# A minibinder against a Bradyrhizobium cupin protein

Target, a cupin domain-containing protein from Bradyrhizobium: MFADIEGEDRTRAYRVVRSIDAVASKGADANYAWRKLASGIGEQRLETFLLELSAKPRKPTLVAHPGEEMCFVLDGSVEFQVGDETIALERGDSIHLRSDVPHMAWARGSGSARLLMVTSIENQSAIAVEWWSNIAGRKSERESTAKGRAK

Starting design, an 85-residue helical minibinder: SEEEVEELKRRFKEAAEKAMKNKGTSAFNNYVDAMIEAFKGLRELLDDDDKVIKASRSLLWYVLMHMSDYLTEENKEKLREVLSQ

In silico complex, binder last:
Amino acid sequence: MFADIEGEDRTRAYRVVRSIDAVASKGADANYAWRKLASGIGEQRLETFLLELSAKPRKPTLVAHPGEEMCFVLDGSVEFQVGDETIALERGDSIHLRSDVPHMAWARGSGSARLLMVTSIENQSAIAVEWWSNIAGRKSERESTAKGRAK
Amino acid sequence: SEEEVEELKRRFKEAAEKAMKNKGTSAFNNYVDAMIEAFKGLRELLDDDDKVIKASRSLLWYVLMHMSDYLTEENKEKLREVLSQ
Repeated sequence: MFADIEGEDRTRAYRVVRSIDAVASKGADANYAWRKLASGIGEQRLETFLLELSAKPRKPTLVAHPGEEMCFVLDGSVEFQVGDETIALERGDSIHLRSDVPHMAWARGSGSARLLMVTSIENQSAIAVEWWSNIAGRKSERESTAKGRAK
Repeated sequence: SEEEVEELKRRFKEAAEKAMKNKGTSAFNNYVDAMIEAFKGLRELLDDDDKVIKASRSLLWYVLMHMSDYLTEENKEKLREVLSQ
């Protein structure tokens, strides 16, 4: 049941992105790239990416944010870190995780890997700032690490 | 100082809130730039393993990955630079 163009604001039912029109975006370093897959439907709850991963960088960044995500390994072998655990995934394996646990993935060894990533987006931007505030705004009774030097 | 850290945290939070509220407008990238500058200041005062640094890196990564359609190329490059360190 699809609304016509006039109803797009409320009920856009599908969106197609052709692979020839897709543009890759780079992450924080050259070893992590993504393409956003088709999106832009009404009341969208999922955001999806094709990830291209290479070897673990020397200073890896773990990320955490609200929501949940699932990754499915399309090609290659993957090392997925979730919290303190490291999980090996092969082509055809999947992992489903809460995104608010620190996580990140890399290709194992010197090869590369491709993953399909599906993420939830319920009120994601407002919740992300609130999540930051809950972590960064709390005083720690024993947290001590300011550098302590004038610049 | 502790006072400088709290001021920069306030600036970072305020910029982040405004960026989220102004997604898709010409002001968005000004607020993202303000987030980046506050983060740079925090990094001069706090260790990389500090919870404020970690949470701020995660939020900046979120902006780069999930809000990239709204970012200028200049701000994409700035985000890549600060997050690669």

The site combined target strands bearing Trp34, Phe49 and Met117, neighboring loops, and a helical stretch containing Trp132 and Ala136. The binder's helix 3 spanned these surfaces, while its helix 1 lay alongside the target helix. All structures and binding outcomes here were predicted, with no measurements behind them. Each variant was compared with the parent sequence, the best design up to that point.

## Helices 1 and 3

The first variant combined Lys9 to Met, Ala16 to Asn and Tyr62 to Lys. In helix 1, Lys9 had hydrogen-bonded to the backbone of target Ala136 and Ala16 had grazed target Val129; in helix 3, Tyr62 had met target His65 and hydrogen-bonded to target Gln124. Computed binding went down. Met9 lay against the target's Trp132, Ala136 and Arg138, while Asn16 and Lys62 made only glancing contact. The lost hydrogen bonds may have mattered, but no single replacement could be blamed.

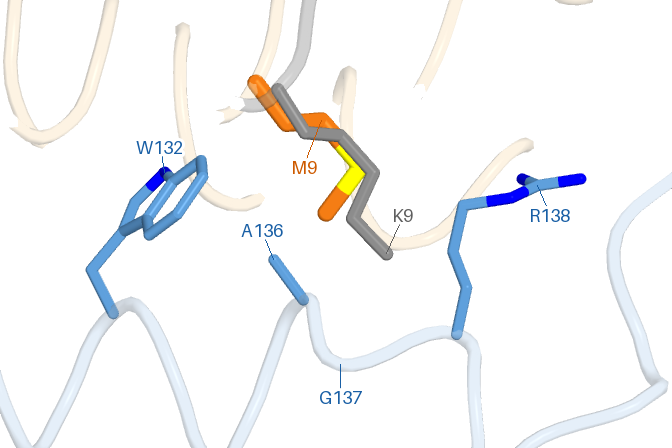
Lys9 to Met near target Trp132, Ala136 and Arg138, with the old side chain gray, the new one orange and target residues blue. These views use one predicted model apiece and draw its polar contacts as dashes; only those that persist from model to model count as bonds in the text.

Ser56 to Thr altered a helix 3 residue that hydrogen-bonded to target Trp132. The calculation favored it, and Thr56 entered the parent sequence. The bond remained, so the contacts did not explain the gain; the added methyl may have steadied the hydroxyl.

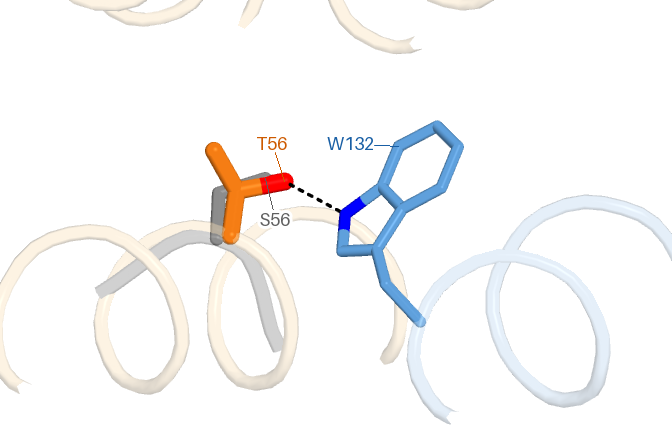
Ser56 to Thr beside target Trp132.

Asp69 to Tyr changed the residue in helix 3 that formed a salt bridge with target Lys36. Computed binding fell sharply. The tyrosine only brushed that lysine and the binder shifted, suggesting that a neutral ring could not stand in for the charge pair.

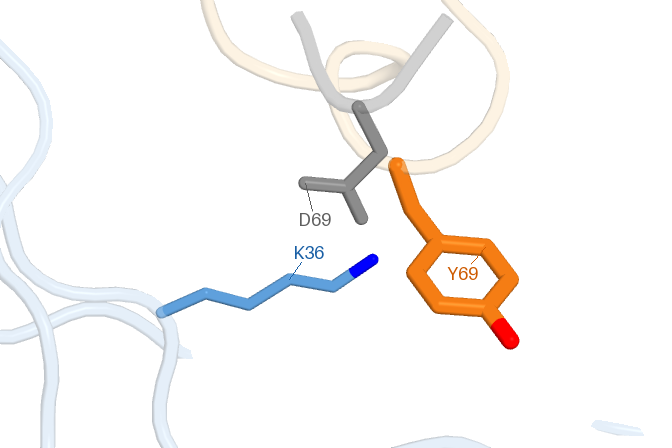
Asp69 to Tyr beside target Lys36.

## Helix 1 along the target helix

Phe12, which rested against target Trp132, was changed to Met. This was computed to be unfavorable. Methionine still reached the tryptophan, but a flexible chain probably matched the flat indole less well than a ring had.

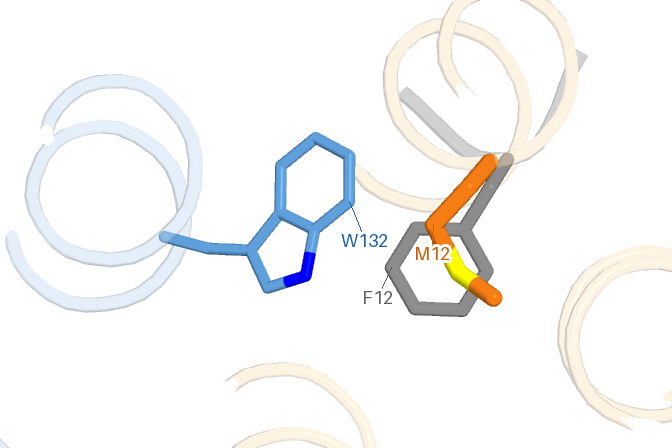
Phe12 to Met beside target Trp132.

Met20 to Tyr replaced a side chain lying on target Ser125 and Val129. The calculation disfavored it. Tyr20 met target Ser125 and Ala128, and the binder moved, separating its Ala16 from target Val129. The rigid ring may have been harder to accommodate.

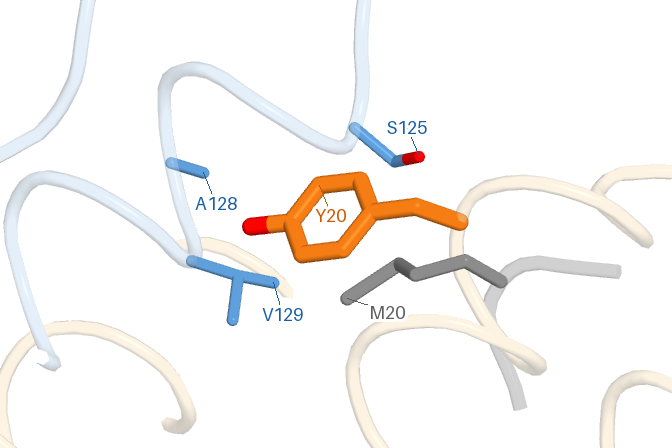
Met20 to Tyr among target Ser125, Ala128 and Val129.

Phe12 to Pro returned to the ring adjoining target Trp132. Computed binding dropped steeply, and no reliable complex was predicted. Proline lacks both the aromatic face and the backbone NH that a helix needs, so it probably harmed contact and fold together.

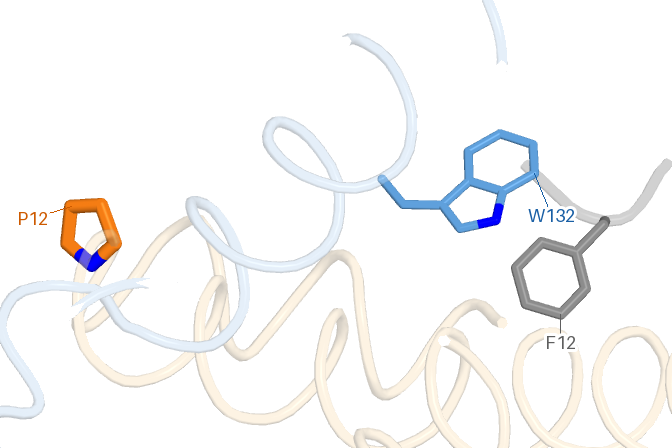
Phe12 to Pro near target Trp132, overlaid on the parent's position.

Lys9 to Ala shortened a side chain that ran along target Trp132 and bonded to the backbone of target Ala136. Computed binding decreased. Alanine scarcely reached the tryptophan and offered no side-chain donor, which likely explained the loss.

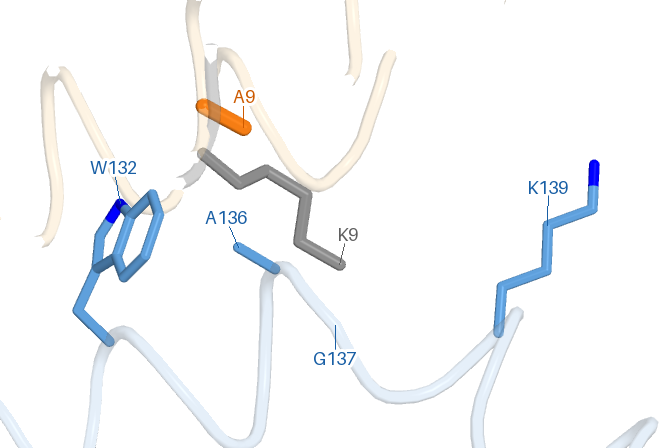
Lys9 to Ala near target Trp132 and Ala136.

Lys9 to Ser put a hydroxyl at that same contact with target Trp132 and Ala136. It was disfavored by the calculation. Serine only skimmed the tryptophan and made no hydrogen bond to the target, so polarity without reach seemed insufficient.

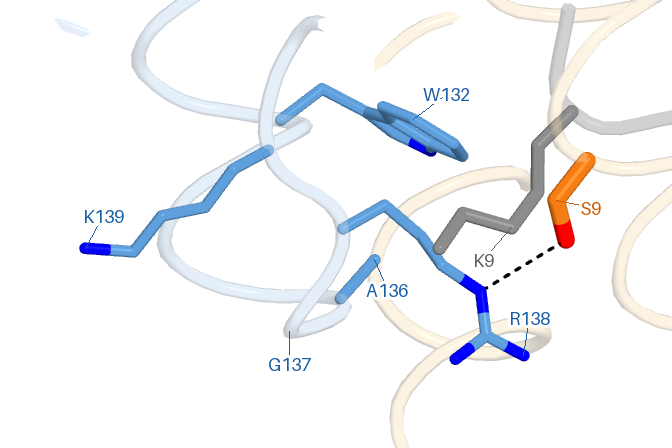
Lys9 to Ser near target Trp132 and Ala136.

## The C-terminal part of helix 3

Tyr62, by now lying against target Gln124, Ser125 and Ala128, was changed to Met. Computed binding went up, and Met62 was carried forward. It contacted target Asn123, and the binder resettled so that its Glu17 reached target Val129, while its Met20 and Lys23 engaged target Gln124, the lysine through a hydrogen bond to the backbone. A slimmer, uncharged side chain may have allowed a closer approach to this loop.

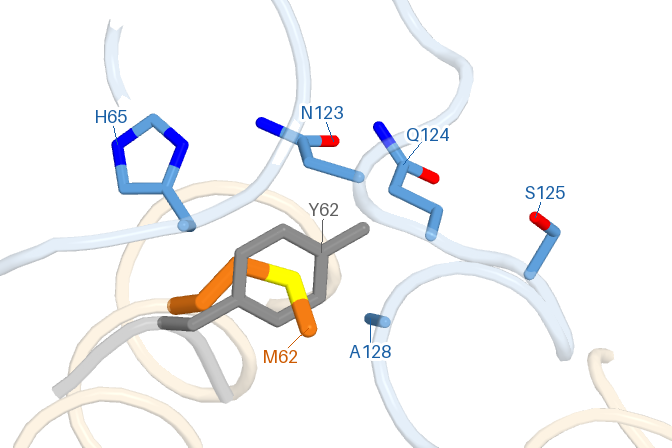
Tyr62 to Met among target His65, Asn123, Gln124, Ser125 and Ala128.

Asp69 to Glu lengthened the salt-bridge partner of target Lys36 by one methylene. This was computed to be strongly unfavorable, with no dependable placement of the binder. Since the charge was preserved, aspartate's exact geometry may have mattered, though the size of the loss remained unexplained.

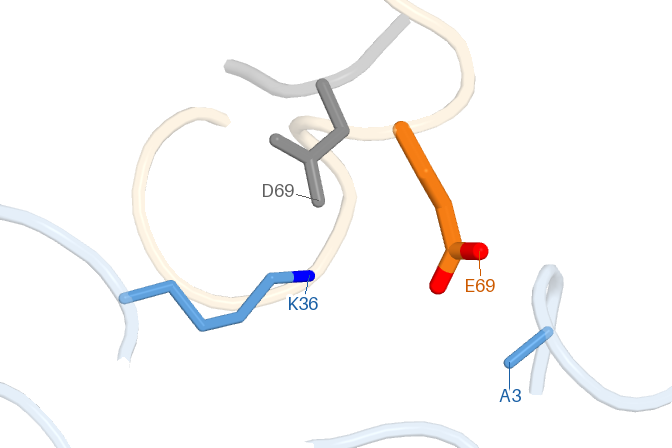
Asp69 to Glu near target Ala3 and Lys36.

His66 to Trp enlarged a residue that touched target Phe49, hydrogen-bonded to target Glu47 and used its backbone to bond to target Gln124. Computed binding was essentially unchanged, and histidine stayed. The indole spread onto target His65, Thr119 and Asn123 and bonded to the threonine, but the earlier hydrogen bonds disappeared. Gains and losses plausibly canceled.

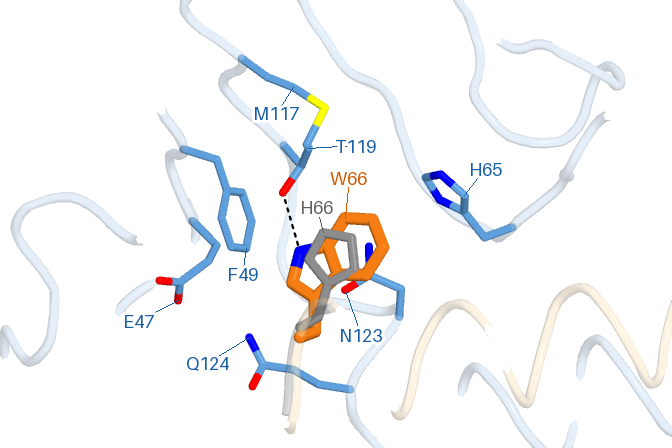
His66 to Trp among target Glu47, Phe49, His65, Thr119, Asn123 and Gln124.

## Around the target's Trp132 and Ala136

Lys13 to Ile replaced a helix 1 side chain lying along target Trp132. The calculation strongly disfavored it. Ile13 touched target Ser133 instead, and the binder shifted, pulling its Met20 off target Ser125. Lysine's long aliphatic stem probably covered the indole in a way that a short, branched chain could not.

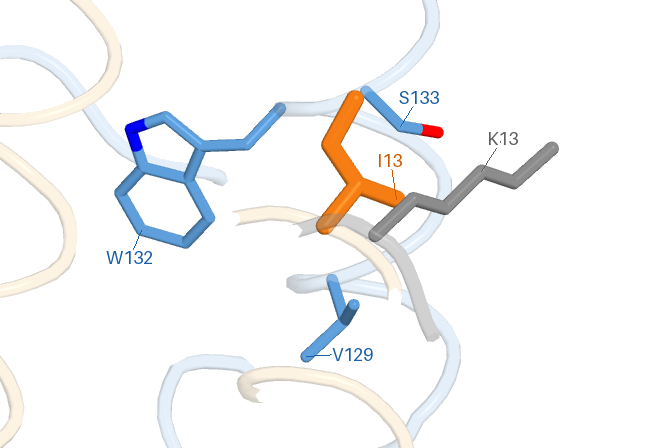
Lys13 to Ile near target Val129, Trp132 and Ser133.

Early in helix 3, Val52 sat against target Ala136 and was changed to Tyr. Computed binding plunged, and the model found no trustworthy arrangement. The ring was probably too large for this close approach between helices.

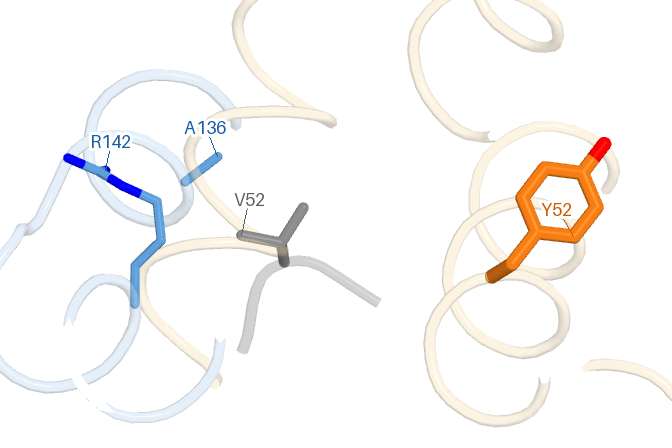
Val52 to Tyr near target Ala136 and Arg142, overlaid on the parent's position.

## Helix 3 and its flanks

Glu2 to Arg, Leu46 to Ile and Ser58 to Leu came together. Glu2 in helix 1 and Leu46 in a loop had no persistent target contact, whereas Ser58 touched target Val63 and Trp131 and hydrogen-bonded to the backbone of target Ala64. The combination was computed to be highly unfavorable and gave no reliable complex. Exchanging a small, bonded hydroxyl for leucine was the likeliest cause, although it was not tested alone.

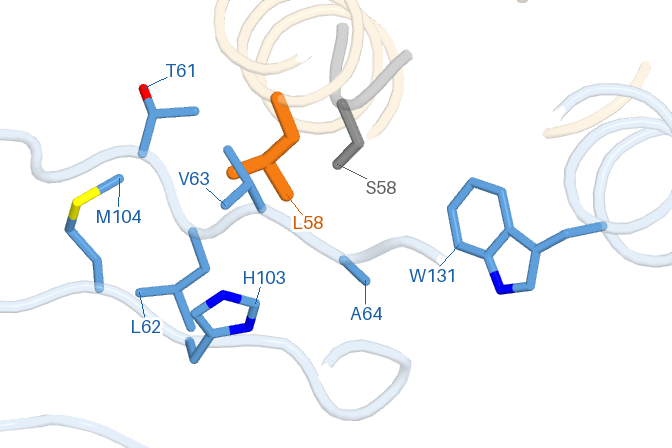
Ser58 to Leu near target Val63, Ala64 and Trp131, overlaid on the parent's position.

Another variant joined Asp47 to Glu, Met62 to His and Asp69 to Trp. Asp47 lay in a loop without lasting target contact, Met62 touched target Asn123, and Asp69 paired with target Lys36. Computed binding went far down. His62 met target His65, Trp69 only grazed target Lys36 and Ser39, and the displaced binder lost the contacts of its Met20 and Lys23 with target Gln124. The missing salt bridge fitted the earlier results at position 69, but its share could not be separated.

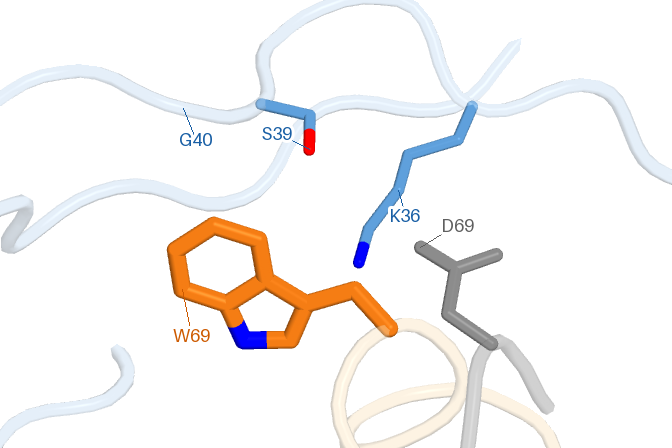
Asp69 to Trp near target Lys36, Ser39 and Gly40.

Lys51 to Pro, Leu64 to Phe and Met67 to Asn all fell in helix 3. Lys51 had been near the like-charged target Arg138, Leu64 against target Gly27 and Trp34, and Met67 against target Gln124. The set was favored by the calculation, and all three joined the parent sequence. Pro51 touched target Lys139, Phe64 lay against target Ala28 and Trp34, and Asn67 hydrogen-bonded to target Gln124, which also gained bonds from the binder's Lys23 and Met62 backbone. Reduced repulsion, aromatic contact and added hydrogen bonding could each have contributed. Unlike position 12, position 51 lay at the start of a helix, where proline is readily tolerated.

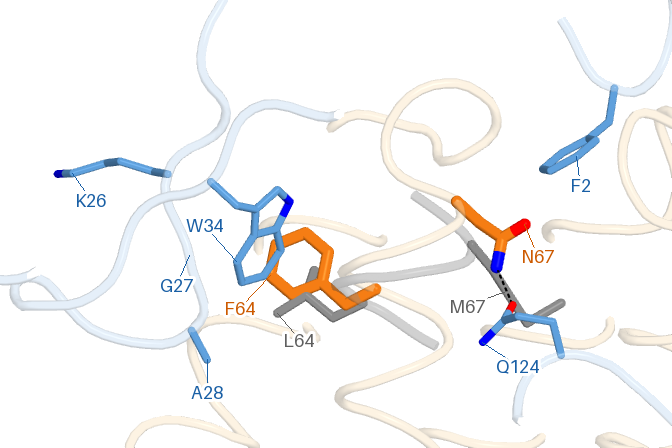
Leu64 to Phe and Met67 to Asn near target Gly27, Ala28, Trp34 and Gln124.

Tyr70 to Ile changed a helix 3 residue with no consistent target contact. Computed binding held about level, and tyrosine was retained. Isoleucine also stayed clear of the target, probably explaining the indifference, although binder Lys23 lost its bond to the backbone of target Gln124.

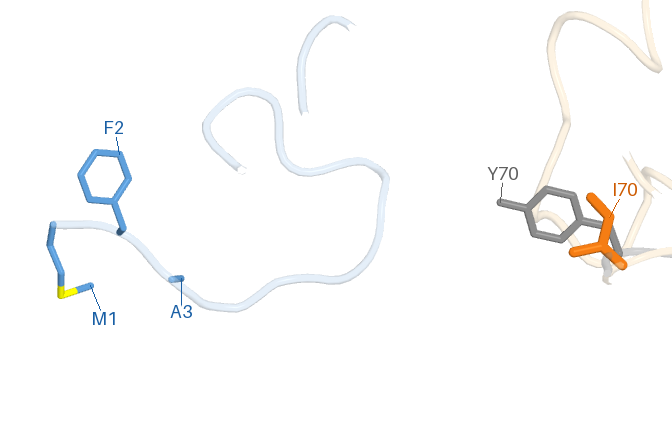
Tyr70 to Ile near target Met1, Phe2 and Ala3.

Leu46 to Phe, Val52 to Ile and Leu83 to Phe enlarged hydrophobic side chains. Leu46 had lacked a stable partner, Val52 had touched target Ala136 and Lys139, and Leu83 in helix 4 had met target Ala28. The calculation was roughly neutral, so none was adopted. Phe46 reached target Glu143, Ile52 kept only the Ala136 contact, and Phe83 stayed on target Ala28. The extra bulk seemed tolerated without net benefit.

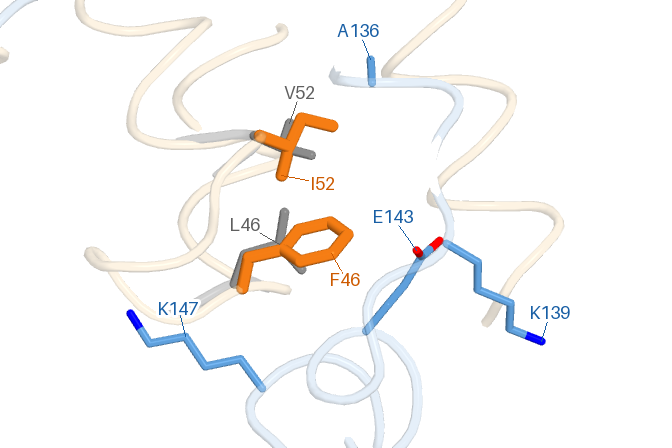
Val52 to Ile and Leu46 to Phe near target Ala136, Lys139 and Glu143.

Thr56 to Arg replaced the hydroxyl bonded to target Trp132. Computed binding declined markedly. Arginine merely brushed target Ala136, and binder Lys9 lost its hold on target Trp132 and Ala136. A long, charged chain probably crowded a space suited to serine or threonine.

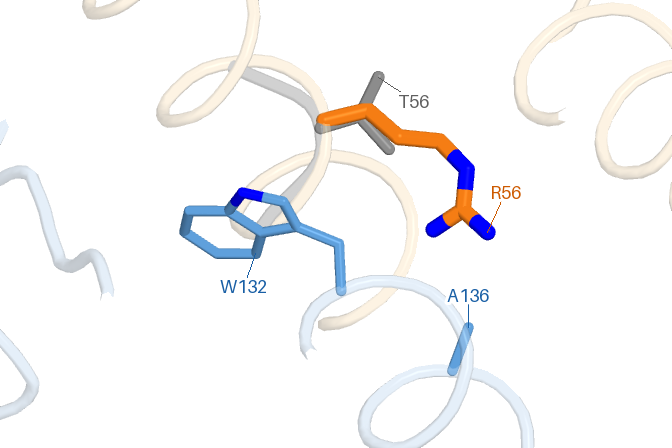
Thr56 to Arg near target Trp132 and Ala136.

## The whole interface

The best design carried Pro51, Thr56, Met62, Phe64 and Asn67. Its computed binding was far better than that of the starting design, and its interface was predicted with confidence.

Final sequence: SEEEVEELKRRFKEAAEKAMKNKGTSAFNNYVDAMIEAFKGLRELLDDDDPVIKATRSLLWMVFMHNSDYLTEENKEKLREVLSQ

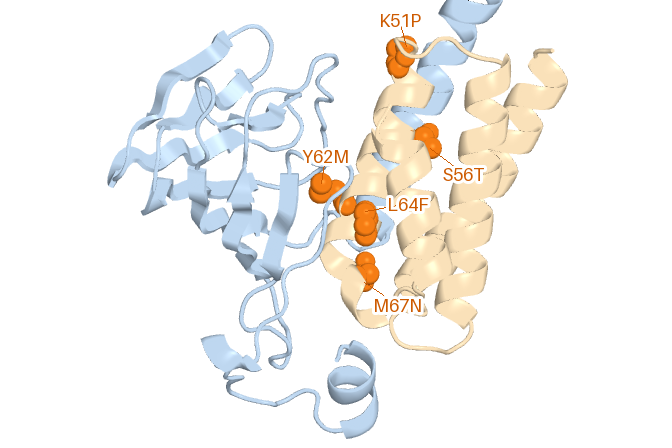
The final complex, with the target pale blue, the binder pale orange and side chains that differ from the start as orange spheres.

The predictions favored surrounding target Trp132 with an aromatic ring at binder position 12, long lysines at 9 and 13, and a small hydroxyl, preferably threonine, at 56. Along the target's Asn123 to Ser125 loop, they favored flexible methionines at binder positions 20 and 62 over tyrosines. Pro51, Phe64 and Asn67 were supported only as a group. The binder's Trp61 and Met65 covered the target's hydrophobic strands, but were never varied.

At binder position 69, opposite target Lys36, aspartate was preferred to everything tried, even glutamate. The calculations also argued for a compact aliphatic residue at 52 and, less directly, for keeping Ser58. They disfavored proline within helix 1, short side chains at 9 and 13, and bulky ones at 52 and 56, while a larger contact surface at 66 brought no predicted gain.